Engineer: The target is a TetR family transcriptional regulator from Mesorhizobium.

Target sequence: MNDTNASPDDLKRQRILERAAKVFLAYGIQRTTMDDIAKAAEMSRPALYLLFRNKVDIYQAIALSYFDGSVATARQVLAGDGPIGERLNLLLETSMFAMMEEFMRSPHGHEILDMKNQLAGEVLADWKESMVGLVADALDRAARDSGVDLRARGYSAETLASLFWDAIEGMKARLKNLDELRVATRSLVSVVARAVTPG

Starting minibinder: PSLVEQIIEELKKTESLGKSIVEQIIDLLKKIKGLSDFFLKMVLHVVRRAAETVEAGKPDPQALKDLKAILDILKREYKKEQAAAQ

Predicted starting complex, target first:
């Protein structure tokens, strides 16, 4: 993303967000207080208030930090030279399954996931747009590298990328078991990979 | 323990998937300095899953492919750091 000139304040802020996220997962957003977060971050409550107005500000900062990190990781994963299907599978592990597993292991993870649209909806929409773009670019490159004319096949990389994420959303709504979801998404990846490679 | 140390500990449990690949990943994790904490957490997630399936006696065939993809990423990042240092 940016130059990694991480000041001590940047590292401190990141640590606060990490500790706050753990508290939210353990207690839920509604029951968590600023005092709870300050204790978890090993700082005074006045010092925490210098950085954040309230716990909703902290939640929004956590969401933004996560989304920025996930986009940066997606760029790294999709930029590789390996088969497009393997890159897409790793993308889903690093952009979706890691988070879902962490949240499902915690008592209040479902509450955190359910409140995402309410508390961070614009950031989430921007994240999805970025992810569709990154997948579209990767699919287009895979097709060009393989000599495949997507228009001749009746679709664009952009359409495939949108379908990819839309299908995943549908699978998430239907499949609550992560192992079943993982199998289903691996099948989806196989279909999309074939759509952009010969044969 | 640091994220890198946690990843290395879990990777040792996956050596049966491909010892050479695991050793190369460990070597690069020790050499690269500019990996983000977010990326390292995602790597840890992937490696922990691989380790769990190996320890259960039901290795996931996708696990080796994921490790190979991670190795590819780490090789690219290391080359970038070497170029920047010159």
């Amino acid at each position: 993303m940016n130059d990694t000139n991480a000041s001590p304040d940047d590292l401190k802020r990141q640590r606060i967000l990490e500790r706050a996220a753990k508290v939210f997962l353990a207690y839920g957003i509604q029951r968590t207080t600023m005092d709870d977060i300050a204790k978890a971050a090993e700082m005074s409550r006045p010092a925490l208030y210098l950085l954040f107005r309230n716990k909703v500000d902290i939640y929004q900062a956590i969401a933004l930090s996560y989304f920025d990190g996930s986009v940066a990781t997606a760029r790294q994963v999709l930029a590789g030279d390996g088969p497009i299907g393997e890159r897409l599978n790793l993308l889903l592990e690093t952009s979706m399954f890691a988070m879902m597993e962490e949240f499902m292991r915690s008592p209040h993870g479902h509450e955190i996931l359910d409140m995402k649209n309410q508390l961070a909806g614009e950031v989430l929409a921007d994240w999805k747009e970025s992810m569709v773009g990154l997948v579209a670019d990767a699919l287009d490159r895979a097709a060009r590298d393989s000599g495949v004319d997507l228009r001749a096949r009746g679709y664009s990389a952009e359409t495939l990328a949108s379908l990819f994420w839309d299908a995943i959303e549908g699978m998430k709504a239907r499949l609550k078991n992560l192992d079943e979801l993982r199998v289903a998404t691996r099948s989806l990846v196989s279909v999309v990979a074939r759509a952009v490679t010969p044969g | 323990p640091s994220l890198v140390e946690q990843i290395i500990e879990e990777l040792k449990k996956t050596e049966s998937l491909g010892k050479s690949i695991v050793e190369q990943i460990i070597d690069l994790l020790k050499k690269i300095k500019g990996l983000s904490d977010f990326f390292l957490k995602m790597v840890l997630h992937v490696v922990r899953r691989a380790a769990e399936t190996v320890e259960a006696g039901k290795p996931d065939p996708q696990a080796l492919k994921d490790l190979k993809a991670i190795l590819d990423i780490l090789k690219r990042e290391y080359k970038k750091e070497q170029a920047a240092a010159q």

Analyst: All structures and effects on binding discussed here are computed, not measured.

Engineer: What does F39M/I73F do to the binder?

Analyst: It is predicted to weaken binding greatly. Binder F39 originally grazes target T73 and Q76, while binder I73 rests against target Q76 and V77. The variant has no reliable placement, so neither mutation can be singled out. The starting design remains the baseline.

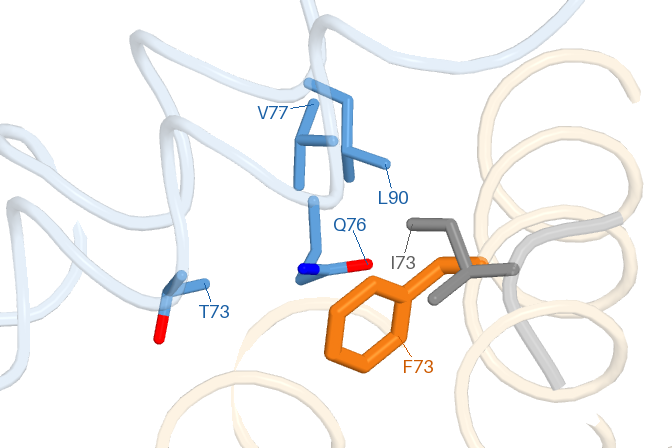
I73F near target T73, Q76, V77 and L90, with the old side chain gray, the new one orange and target residues blue. Each close-up shows one of several predicted models, with close polar atoms joined by dashes; only those that persist from model to model count as bonds in the text.

Engineer: And M42Y/Q62N?

Analyst: This comes out far behind in the prediction and is dropped. Binder M42 lies against target T94 and A98; binder Q62 hydrogen-bonds to target E86 and touches N89 and R186. Tyrosine may be too bulky or asparagine too short, but the variant's position is too uncertain to tell.

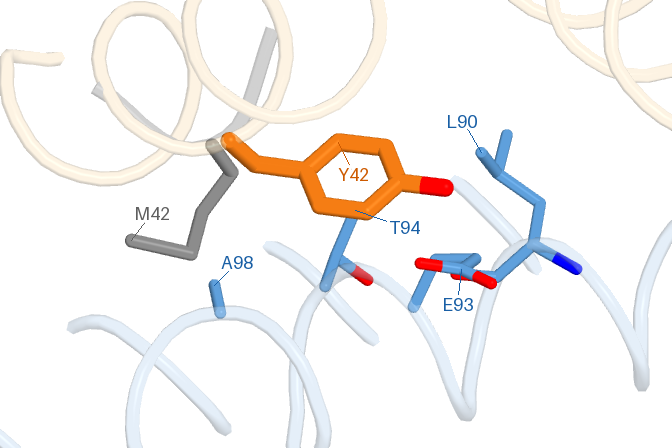
M42Y laid onto the earlier design's pose, near target L90, E93, T94 and A98.

Engineer: What about F39P/D72G?

Analyst: The modelled interaction gets much weaker, with no dependable arrangement, so the baseline stays. Binder F39 only skims the target, as does D72 at target G80 and D81. Both sit in helices, which proline and glycine tend to destabilize, so the damage may be to the binder's fold.

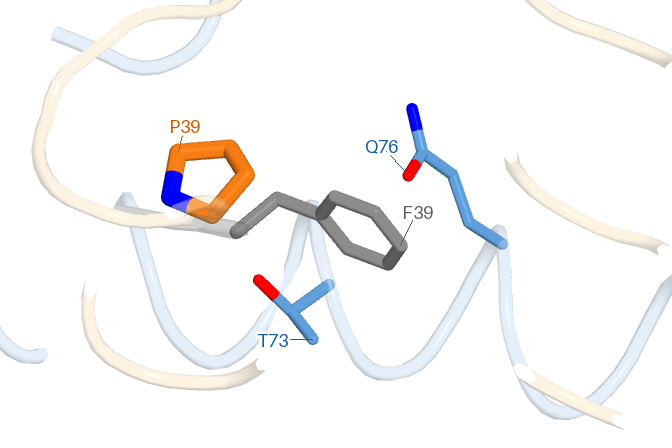
F39P near target T73 and Q76.

Engineer: How does F38E fare?

Analyst: It is predicted to be very harmful and is discarded. Binder F38, in helix 3, covers target Y66, G69, S70 and T73. Glutamate leaves that patch and merely brushes target N2 and Q14, while other contacts slip, including binder M42's with target A98. This uncharged patch probably suits a ring far better than a carboxylate that needs water.

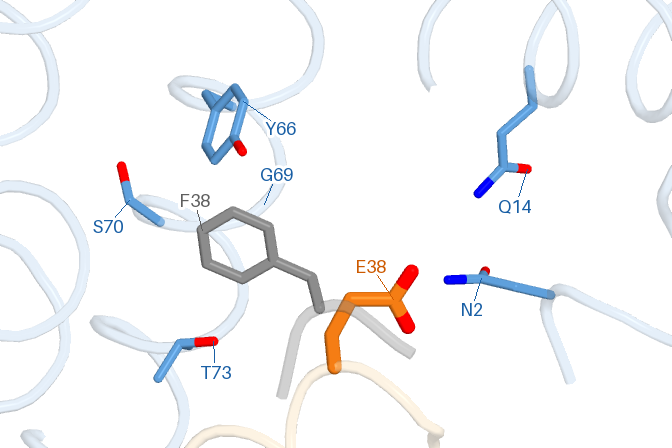
F38E with target N2, Q14, Y66, G69, S70 and T73.

Engineer: What happens with H45W/I73Y?

Analyst: That variant is predicted to bind far more weakly and is set aside. Binder H45 hydrogen-bonds to target E93 and touches A98 and E101, and binder I73 meets target Q76 and V77. Either larger ring could crowd the interface, though no trustworthy complex emerges to show it.

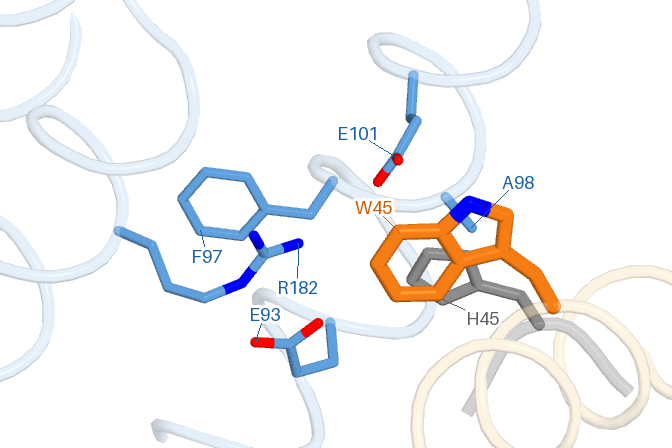
H45W near target E93, F97, A98, E101 and R182.

Engineer: And D66F?

Analyst: It is predicted to strengthen binding. Binder D66, in helix 4, puts a negative charge against target L90 and close to the negative E93. Phenylalanine spreads across target N89, L90 and E93. Removing the repulsion and covering the leucine probably outweigh binder Q62's lost hydrogen bond to target E86. This becomes the baseline.

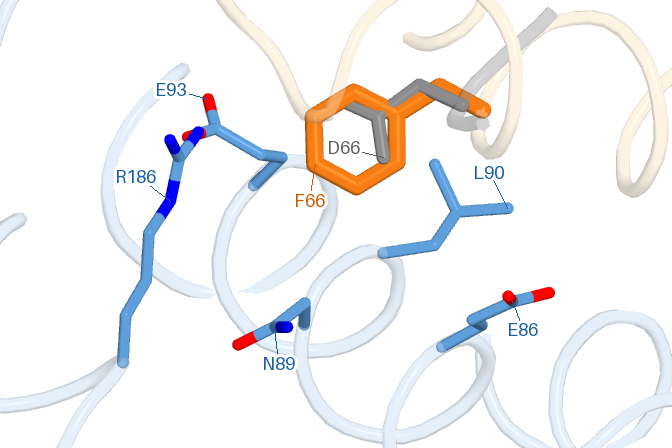
D66F with target E86, N89, L90, E93 and R186.

Engineer: Where does F38L/Q62F land?

Analyst: Far behind in the prediction, so the baseline holds. Binder L38 keeps target Y66 and G69 but misses S70 and T73. Binder Q62 now hydrogen-bonds to target N89; phenylalanine gives up that bond while touching N89 and R186. Binder M42 also shifts from target A98 toward S70. Either mutation could contribute.

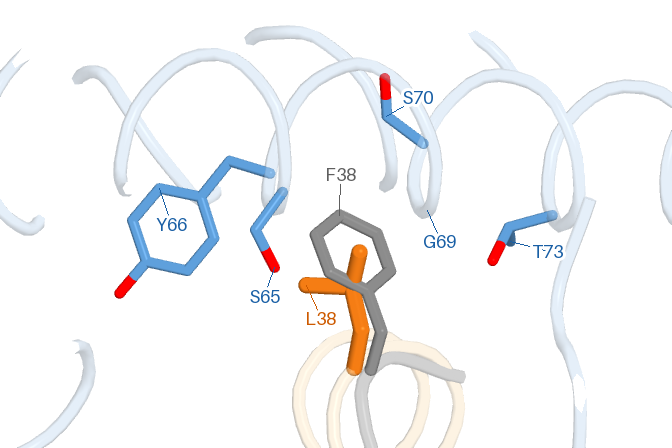
F38L with target S65, Y66, G69, S70 and T73.

Engineer: What if F38L is paired with E77G?

Analyst: The modelled interaction gets weaker, and the pair is dropped. Leucine again covers less of the patch, and glycine removes binder E77's hydrogen bond to target Q76. The shared loss hints that position 38 needs a broad ring, though F38L never appears alone.

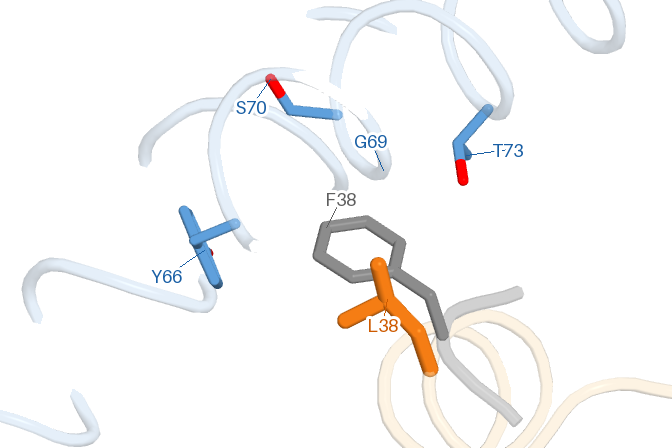
F38L with target Y66, G69, S70 and T73.

Engineer: How about D37A/I70V?

Analyst: It is predicted to be harmless but brings no gain, so it isn't kept. Binder position 37 has no lasting target contact either way, and valine loses only I70's faint touch on target L90. Both look peripheral.

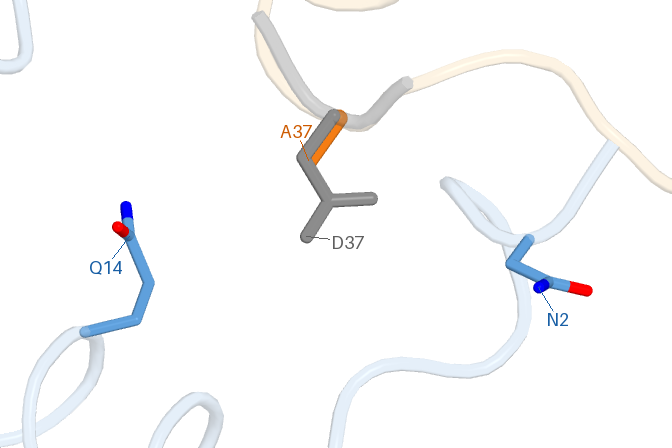
D37A near target N2 and Q14.

Engineer: And F38Y/I70N?

Analyst: This is predicted to weaken binding, leaving the baseline in place. Tyrosine reaches the same target residues as binder F38, and asparagine still grazes target L90. Elsewhere, binder V46 loses target L90 and binder R76 loses target A79. The added polar groups may disturb the fit, but the contacts don't identify which is responsible.

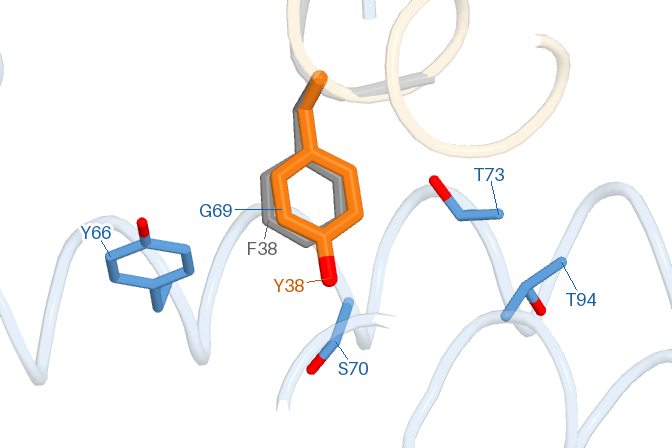
F38Y with target Y66, G69, S70, T73 and T94.

Engineer: What does I73E do?

Analyst: It comes out far behind in the prediction, with no credible placement, and is discarded. Binder I73's contact with target Q76 and V77 apparently matters, and a charge is a poor partner for valine. Since the variants with aromatic rings here also fare badly, a compact hydrophobic side chain looks preferable.

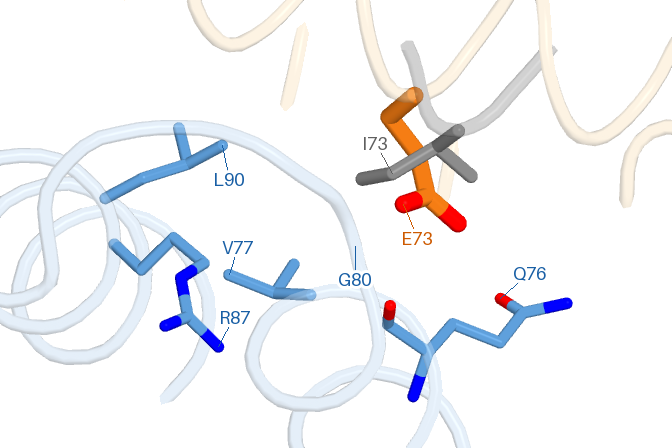
I73E near target Q76, V77, G80, R87 and L90.

Engineer: What about H45R?

Analyst: Predicted binding is about unchanged, and the baseline stays. Arginine keeps target A98 and forms a salt bridge with target E102, but gives up histidine's hydrogen bond to E93 and contact with E101. It looks like an even trade.

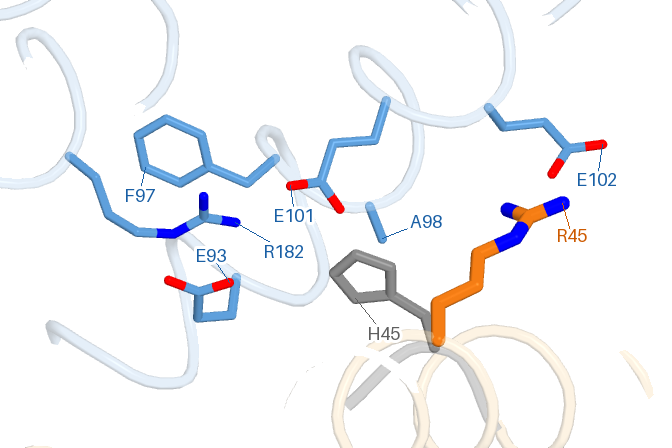
H45R with target E93, F97, A98, E101, E102 and R182.

Engineer: How does R49L/R76Q turn out?

Analyst: It is predicted to bind more weakly and isn't retained. Binder R49 leans on target R182, whereas leucine touches E93. Binder R76 hydrogen-bonds to the backbone of target Q76 and contacts A79, whereas glutamine only skims A79, G80 and D81. Both arginines sit near positive target residues, yet their contacts together seem worth more than relieving the repulsion.

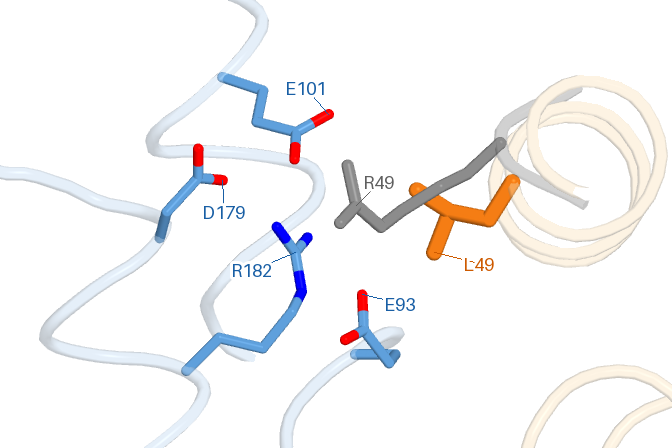
R49L with target E93, E101, D179 and R182.

Engineer: And A69Y?

Analyst: The mutation is predicted to be harmful, so alanine stays. Binder A69 hardly reaches target R87 and L90. Tyrosine presses against target G82, E86 and R87 and hydrogen-bonds to E86. Those gains don't explain the setback; possibly the rigid ring fits awkwardly, as it doesn't engage L90.

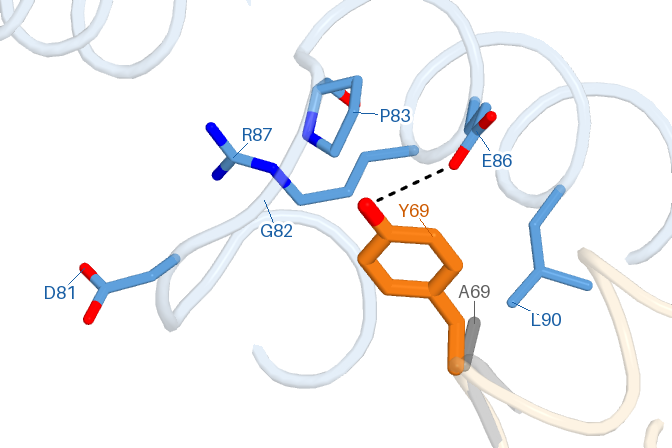
A69Y with target D81, G82, P83, E86, R87 and L90.

Engineer: What comes of L35I/Q62M?

Analyst: The modelled interaction gets stronger, and both mutations join D66F in the baseline. Binder loop position 35 makes no consistent target contact before or after. Methionine replaces binder Q62's hydrogen bond to target N89 with packing along E86, N89 and R186, and binder F39 settles against target T73. A flexible nonpolar chain plausibly suits the stems of those polar residues, though L35I may contribute indirectly.

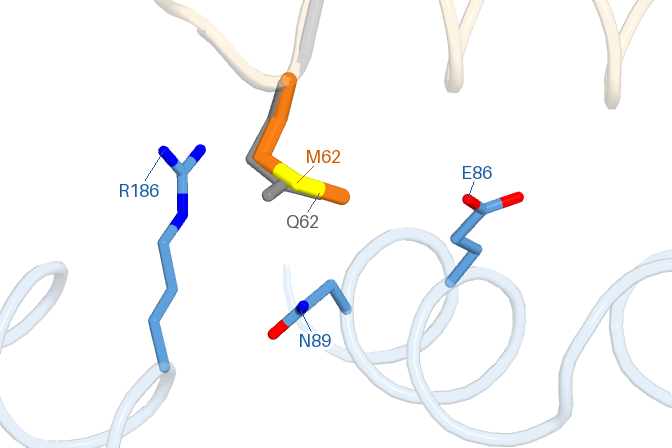
Q62M with target E86, N89 and R186.

Engineer: What about F39L/D72L?

Analyst: It is predicted to weaken binding sharply and is left out. Leucine only brushes target T73 and Q76, loosening binder F39's hold on T73. Binder L72 lies against target D81, which aspartate merely grazed. Losing the ring or covering that charge could hurt, but these modest changes don't fully explain so large a drop.

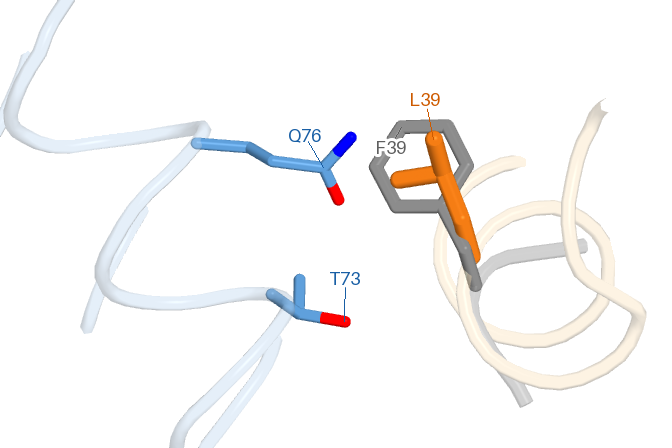
F39L near target T73 and Q76.

Engineer: And H45F/A69L?

Analyst: This comes out ahead in the prediction and becomes the baseline. Binder F45 gives up the hydrogen bond to target E93 but lies across E93, F97, A98 and E101. Binder L69 extends from alanine's faint contact to meet target E86, R87 and, unlike tyrosine, L90. Better nonpolar coverage is the likely reason, though the credit can't be divided.

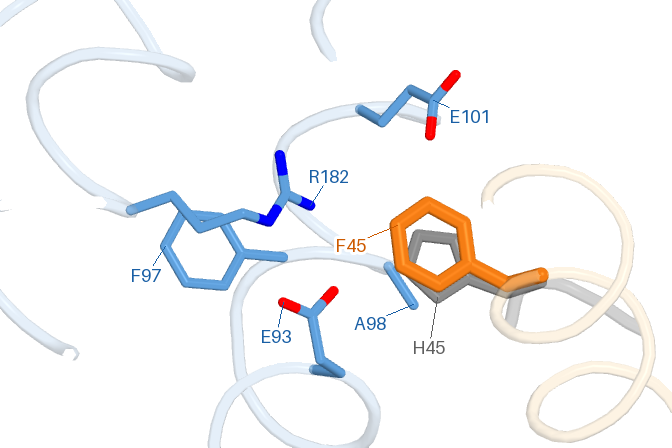
H45F with target E93, F97, A98, E101 and R182.

Engineer: Which design is best overall?

Analyst: That one, carrying L35I/H45F/Q62M/D66F/A69L. It is predicted to bind far more tightly than the start, with a confidently modelled interface.

Final sequence: PSLVEQIIEELKKTESLGKSIVEQIIDLLKKIKGISDFFLKMVLFVVRRAAETVEAGKPDPMALKFLKLILDILKREYKKEQAAAQ

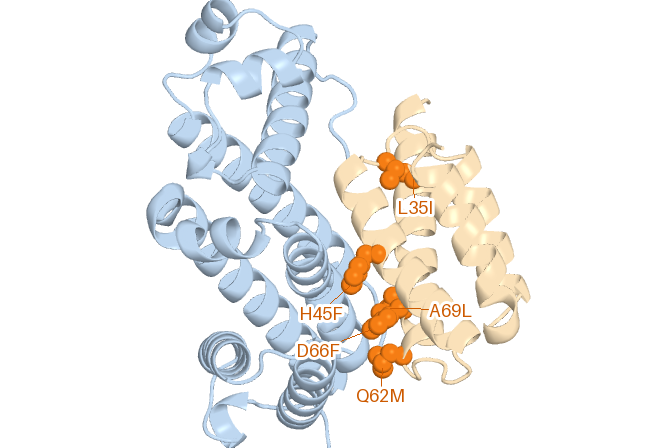
The final complex, with the target pale blue, the binder pale orange and side chains that differ from the start as orange spheres.

Engineer: So what does this target want from a binder?

Analyst: The predictions favor broad nonpolar coverage from binder helices 3 and 4. On helix 3, that means phenylalanine at 38 against target Y66, G69 and S70, at 39 against T73, and at 45 against F97 and its neighbors, with methionine at 42 on T94 and A98. On helix 4, F66 and L69 cover target L90, helped by V46 from helix 3, while flexible M62 lies along target E86, N89 and R186, and compact I73 meets V77.

Polar contacts remain around these: binder D60 pairs with target R186, and binder R76 and E77 hydrogen-bond to target Q76. The predictions disfavor negative charge at binder positions 38, 66 and 73, and tyrosine at 69. With less certainty, because the mutations come in pairs, they also argue against shrinking F38 or F39, large rings at 42, 62 or 73, and proline or glycine within the helices.